# Tuning a minibinder against a Sporomusaceae phage protein

The target was a phage protein from Sporomusaceae, or possibly one domain of it, and the binder was a helical miniprotein of 76 residues.

Target sequence: MELDELKQFLKVDGTDLDVVLTGYQAAAEAYLLNTGIAKDYTNALYKTLVTIFCGVLLENPTLLEVKGGIDSIGITFNALVAQLRLSQVTT

Starting binder: PPNLGPAGVVVANLVQYYLKLRRGEAPRNSPEMRRIRRRLRRGIRENRREIEEFIRRHPQHAPEIREAIREALRPD

Co-folded model of the target and the binder:
């Protein structure tokens, strides 16, 4: 997903957070891959999950987070991940 | 191919830390900022290869990332 597109979804103005969002997007992709979901920006649910992941981190800065703290994103996010994983297997 | 997820989190946290200091939002040696630096230093140590690969893949961000690393490593 293009950085400008992500910024539009998250309503981020300016360039101060460009590196931050680039880092969060890489983290989202890795997290989803570790749950069995390959990168696929042609899939609207995949784009939504990456956007949610980045938005949660942006709203809850992880400056005090140790490695792995992003696993606490929430039940709703994990339910959507499971839904996407099942759709990839059956298709 | 390997993702850069752990490095992405560390880089994001480094830049947010750097921006917080540059904006004067907290004293550099407050208890909060010292805790953040300890966590950042651990993240850098544990993810050095991945951070260098992240920088290699985003050369337009390299100066800002490296400056944030330098500041996090500067003695208290």
């Amino acid at each position: 997903m293009e950085l400008d597109e992500l910024k539009q979804f998250l309503k981020v103005d300016g360039t101060d957070l460009d590196v931050v969002l680039t880092g969060y997007q890489a983290a989202a992709e890795a997290y989803l891959l570790n749950t069995g979901i390959a990168k696929d920006y042609t899939n609207a649910l995949y784009k939504t999950l990456v956007t949610i992941f980045c938005g949660v981190l942006l709203e809850n800065p992880t400056l005090l987070e140790v490695k792995g703290g992003i696993d606490s994103i929430g039940i709703t996010f994990n339910a959507l991940v499971a839904q996407l994983r099942l759709s990839q297997v059956t298709t | 191919p390997p993702n850069l997820g752990p490095a992405g989190v560390v880089v994001a946290n480094l830049v947010q830390y750097y921006l917080k200091l540059r904006r004067g939002e907290a004293p550099r040696n407050s208890p909060e900022m010292r805790r953040i630096r300890r966590r950042l230093r651990r993240g850098i140590r544990e993810n050095r290869r991945e951070i260098e690969e992240f920088i290699r893949r985003h050369p337009q961000h390299a100066p800002e990332i490296r400056e944030a690393i330098r500041e996090a490593l500067r003695p208290d």

The site was mostly helical. One stretch of the target offered Asp16, on a loop, followed by Val19, Val20, Thr22, Gly23 and Tyr24, while another offered Leu63, Leu64 and Glu65. The binder met them with its first helix, supported by its second and third.

All structures and binding outcomes here came from computer prediction, and none was measured in an assay. Each variant carried one binder mutation and was compared with the reference, the best design up to that point.

## 1. Glutamine 16 to serine

Between the reference and the glutamine 16 to serine variant, neither was predicted to be the better binder. On the binder's first helix, Gln16 had rested against the target's Val20 and Leu63 and hydrogen-bonded to Tyr24. The shorter serine only grazed Val20, and the binder's Arg39 also let go of the target's Leu64. Glutamine's contacts apparently contributed little, so it stayed only by default.

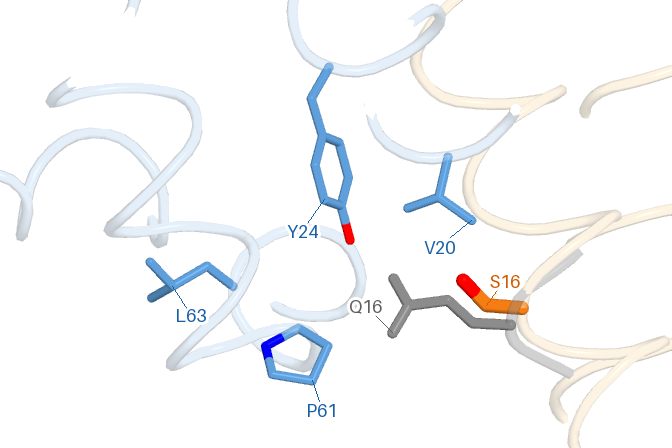
Glutamine 16 to serine near Val20, Tyr24, Pro61 and Leu63, with the old side chain in gray, the new one in orange and target residues in blue. Each close-up shows one of several predicted models, with close polar atoms joined by dashes; some don't hold up in repeat predictions, and the text doesn't count them.

## 2. Isoleucine 36 to phenylalanine

The isoleucine 36 to phenylalanine variant was predicted to bind about as strongly as the reference. Ile36, on the binder's second helix, had lain against the target's Leu63 and Leu64, but the aromatic ring found no lasting contact. The binder's Val9 picked up Leu64 while its Arg39 lost it, which may have evened things out.

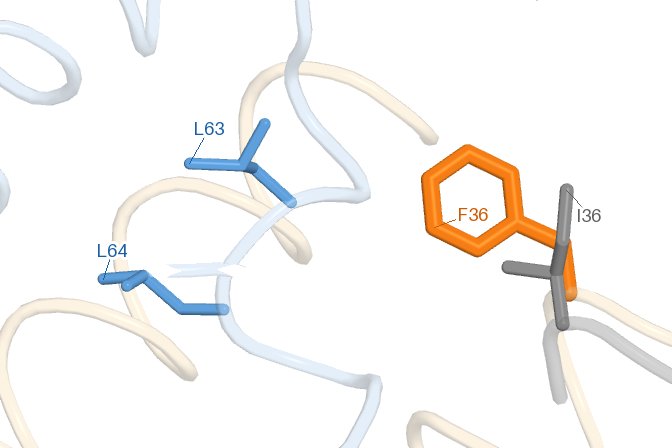
Isoleucine 36 to phenylalanine, with the target's Leu63 and Leu64.

## 3. Isoleucine 36 to tryptophan

Taken on its own, isoleucine 36 to tryptophan appeared neutral for predicted binding. The larger ring also failed to settle on the target's leucine pair. Leu64 again traded the binder's Arg39 for Val9, and the binder's His61 gained contact with the target's Asp18. Extra hydrophobic bulk bought nothing.

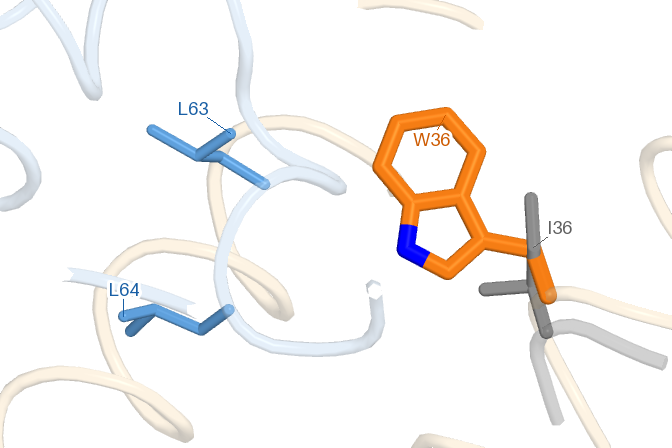
Isoleucine 36 to tryptophan beside the target's Leu63 and Leu64.

## 4. Arginine 23 to tyrosine

With arginine 23 changed to tyrosine, the binder was a far weaker predicted hit than the reference. Arg23, on the first helix, had formed a salt bridge with the target's Asp16, which an uncharged tyrosine cannot do. The variant could not be placed reliably on the target, so its contacts were unknown. Losing the charge pair was a plausible cause, though the rigid ring may also have fitted poorly.

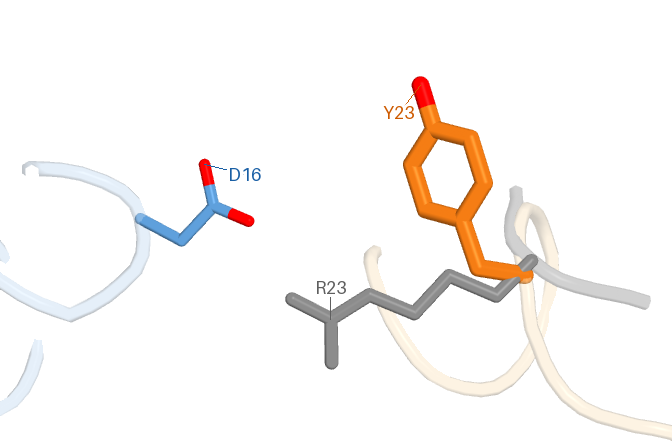
Arginine 23 to tyrosine near the target's Asp16, with the variant laid onto the earlier design's pose.

## 5. Isoleucine 36 to leucine

The model said that isoleucine 36 to leucine left the interface about as strong as before. Even this close relative of isoleucine did not hold on to the target's Leu63 and Leu64. The surrounding changes matched those seen with tryptophan: the binder's Val9 and His61 gained contacts, and its Arg39 left Leu64.

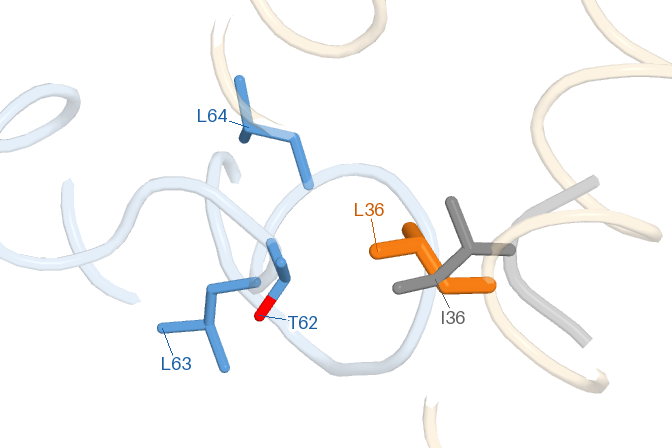
Isoleucine 36 to leucine, with the target's Thr62, Leu63 and Leu64.

## 6. Alanine 12 to phenylalanine

Alanine 12 to phenylalanine appeared to impair predicted binding severely. Ala12, on the binder's first helix, had nestled against the target's Val20 and Tyr24, and the variant yielded no trustworthy binding arrangement. An alanine in contact usually means the backbone is close to the opposing surface, so there was probably no room for a ring.

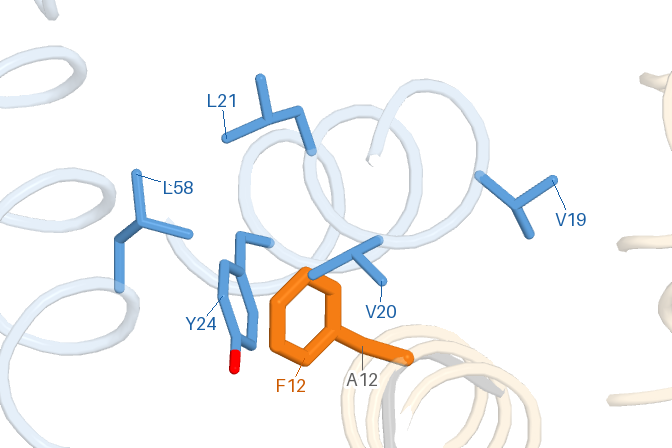
Alanine 12 to phenylalanine, laid onto the earlier design's pose, among the target's Val19, Val20, Leu21, Tyr24 and Leu58.

## 7. Isoleucine 36 to glutamine

Of the reference and the isoleucine 36 to glutamine variant, neither came out ahead in predicted binding. The polar side chain made no stable contact with the target, the binder shifted its position, and the target's Leu64 once more passed from the binder's Arg39 to Val9. With aromatic, aliphatic and polar replacements all tolerated, Ile36 looked dispensable. The starting design remained the reference.

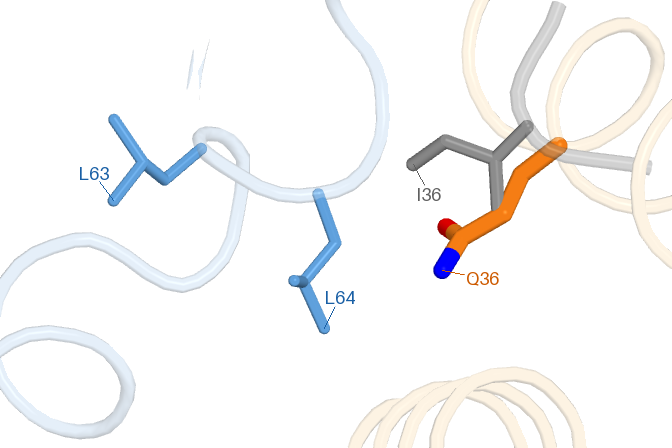
Isoleucine 36 to glutamine beside the target's Leu63 and Leu64.

## 8. Glutamine 16 to arginine

The glutamine 16 to arginine variant was predicted to bind more strongly than the reference. Arginine kept the contact with the target's Val20 and the hydrogen bond to Tyr24. In place of Leu63, it lay against Leu58 and Pro61 and hydrogen-bonded to the backbone of Leu57 and Leu58. The binder's Asn13 gained hydrogen bonds to the target's Tyr24 and Pro61 backbone, while its Arg39 lost Leu64.

Arginine's long stem can cover nonpolar surface while its charged tip donates hydrogen bonds to backbone carbonyls, a combination that probably explained the gain. This variant became the reference.

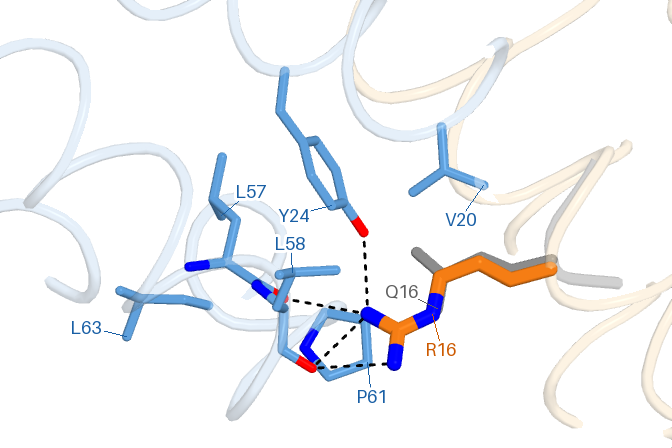
Glutamine 16 to arginine, with the target's Val20, Tyr24, Leu57, Leu58, Pro61 and Leu63.

## 9. Glycine 5 to serine

By itself, glycine 5 to serine made no appreciable difference to predicted binding. Gly5, early in the binder's first helix, had only brushed the target's Ala26, Ala27 and Ala30, and serine made no persistent contact. The binder's Leu4 picked up the target's Ile70, without evident benefit. The mutation was not kept.

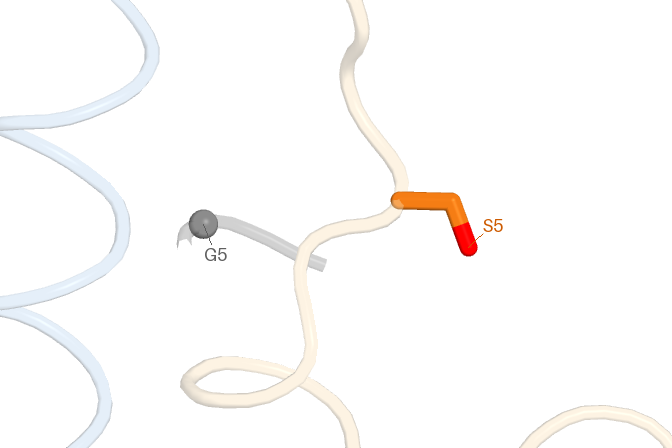
Glycine 5 to serine, with the old binder laid onto the new pose and no target residue close enough to draw.

## 10. Valine 15 to glycine

With valine 15 changed to glycine, the binder was a stronger predicted hit than the reference. Val15, on the first helix, had pressed against the target's Val19 and Val20, which glycine scarcely reached. Elsewhere, the binder's Ala12 gained contact with the target's Gly23, and its His61 met Thr22 and hydrogen-bonded to it. The binder's Asn13 lost its recently acquired hydrogen bonds, and Arg16 lost the one to the target's Leu57.

Glycine usually destabilizes a helix, but removing the branched valine may have let the binder seat more closely around the target's Thr22 and Gly23. This variant, carrying both Arg16 and Gly15, became the reference.

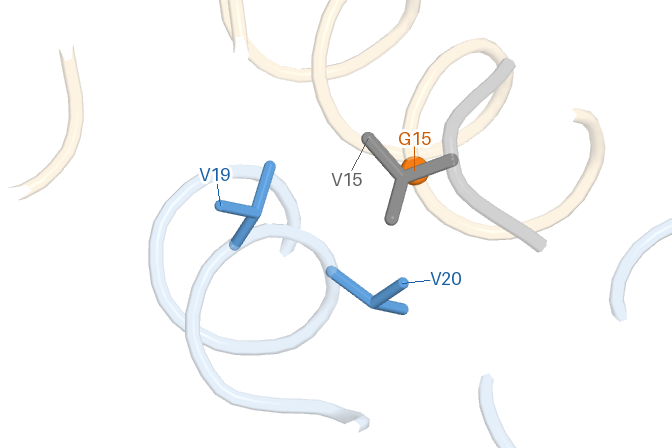
Valine 15 to glycine opposite the target's Val19 and Val20.

## 11. Histidine 61 to arginine

According to the model, histidine 61 to arginine left binding essentially unchanged. On the binder's third helix, both side chains lay against the target's Asp18, Val19 and Thr22. Arginine exchanged the hydrogen bond to Thr22 for a salt bridge with Asp18, apparently an even trade. Histidine stayed.

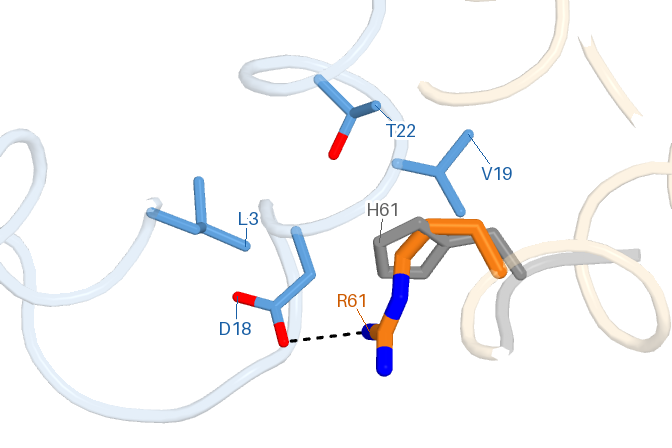
Histidine 61 to arginine, with the target's Leu3, Asp18, Val19 and Thr22.

## 12. Proline 27 to serine

Proline 27 to serine appeared to have no real effect on predicted binding. This position sat in a binder loop, where neither residue engaged the target consistently. Any added flexibility seemed not to matter, and proline was retained.

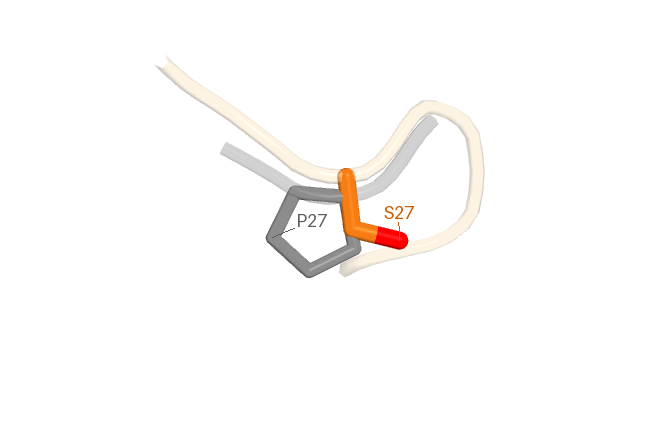
Proline 27 to serine, with no target residue close enough to draw.

## 13. Leucine 19 to tryptophan

Of the reference and the leucine 19 to tryptophan variant, the better predicted binder was the reference. Leu19, on the binder's first helix, had rested on the target's Asp16. Tryptophan touched both Asp16 and Leu17, but the binder's Arg23, a helical turn away, lost its salt bridge to Asp16. The bulky ring probably disrupted that pairing, echoing the result at position 23. Leucine stayed.

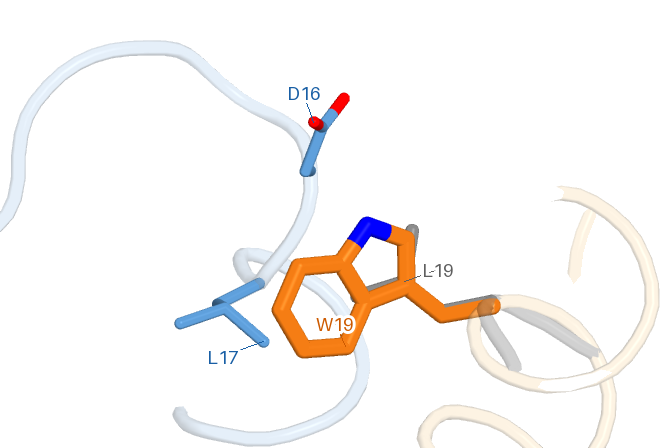
Leucine 19 to tryptophan beside the target's Asp16 and Leu17.

## 14. Valine 9 to alanine

The valine 9 to alanine variant was expected to bind about as strongly as the reference. Val9, on the binder's first helix, touched the target's Leu64, and alanine still did. A methyl group seemed sufficient here, though it offered no advantage.

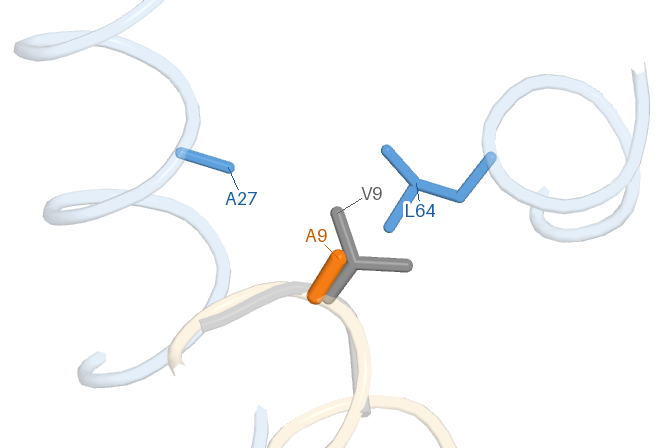
Valine 9 to alanine, with the target's Ala27 and Leu64.

## 15. Valine 9 to isoleucine

Taken alone, valine 9 to isoleucine looked neutral for predicted binding. The longer side chain kept the target's Leu64 and also reached Ala27. With both smaller and larger aliphatic residues performing alike, the exact size seemed unimportant, and valine stayed.

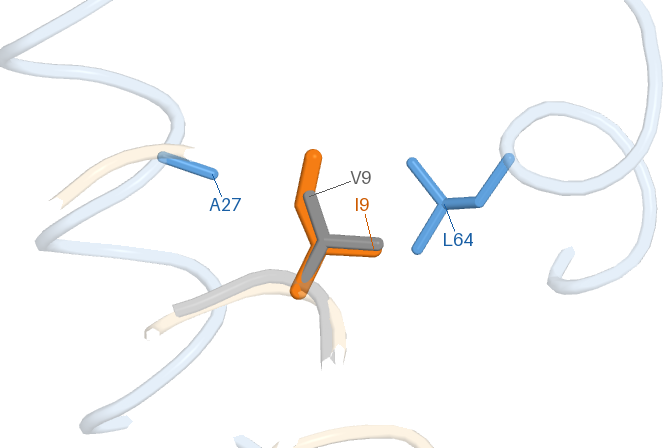
Valine 9 to isoleucine near the target's Ala27 and Leu64.

## 16. Arginine 16 to aspartate

With arginine 16 changed to aspartate, the binder was a weaker predicted hit than the reference. Aspartate still touched the target's Val20 and hydrogen-bonded to Tyr24, but it lost Pro61 and the hydrogen bond to the Leu58 backbone. The binder's Ala12 and Phe54 also lost the target's Val20 and Gly23, respectively.

A short, negative side chain is poorly suited to reaching and bonding with backbone carbonyls. Together with the serine and glutamine results, this suggested that arginine's reach and charged tip mattered more than bonding to Tyr24. Arginine was retained.

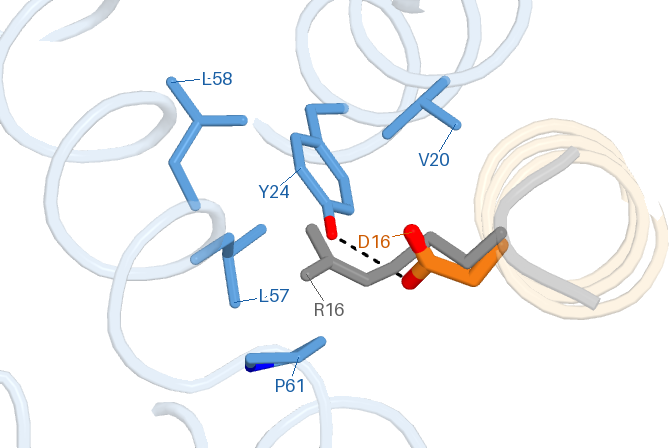
Arginine 16 to aspartate, with the target's Val20, Tyr24, Leu57, Leu58 and Pro61.

## What the predictions favored

The best design combined glutamine 16 to arginine with valine 15 to glycine. It was predicted to bind far better than the starting design, with a confidently modelled interface.

Final binder: PPNLGPAGVVVANLGRYYLKLRRGEAPRNSPEMRRIRRRLRRGIRENRREIEEFIRRHPQHAPEIREAIREALRPD

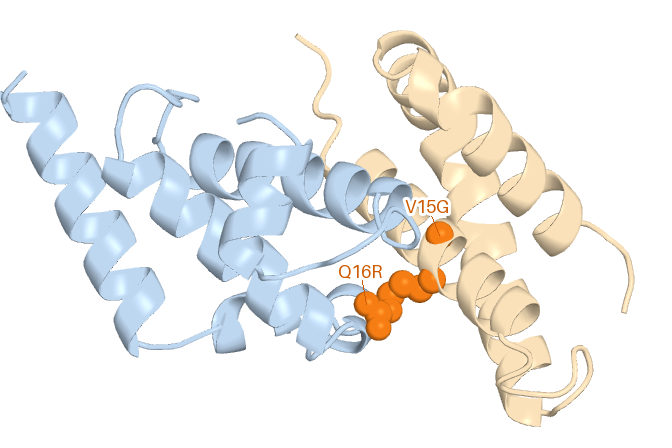
The final complex, with the target in pale blue, the binder in pale orange and the side chains that differ from the start as orange spheres.

The predictions favored a first helix with small residues facing the target's Val19 to Tyr24 stretch: alanine at binder position 12 and glycine at 15. Beside them, they favored long, positive side chains, with Arg16 reaching the target's Tyr24, Pro61 and Leu58 backbone, and Arg23 pairing with the target's Asp16.

The binder's Phe54, His58, His61, Glu64 and Ile65 covered the target's surface around Val19 and Thr22, while its Arg39 paired with the target's Glu65. Of these, only position 61 was varied, and it accepted histidine or arginine. Binder positions 5, 9, 27 and 36 tolerated every replacement tried.

The changes to avoid, by these predictions, were bulky rings at binder positions 12 and 19, aspartate at 16, and replacements such as tyrosine at 23 that give up the salt bridge to the target's Asp16.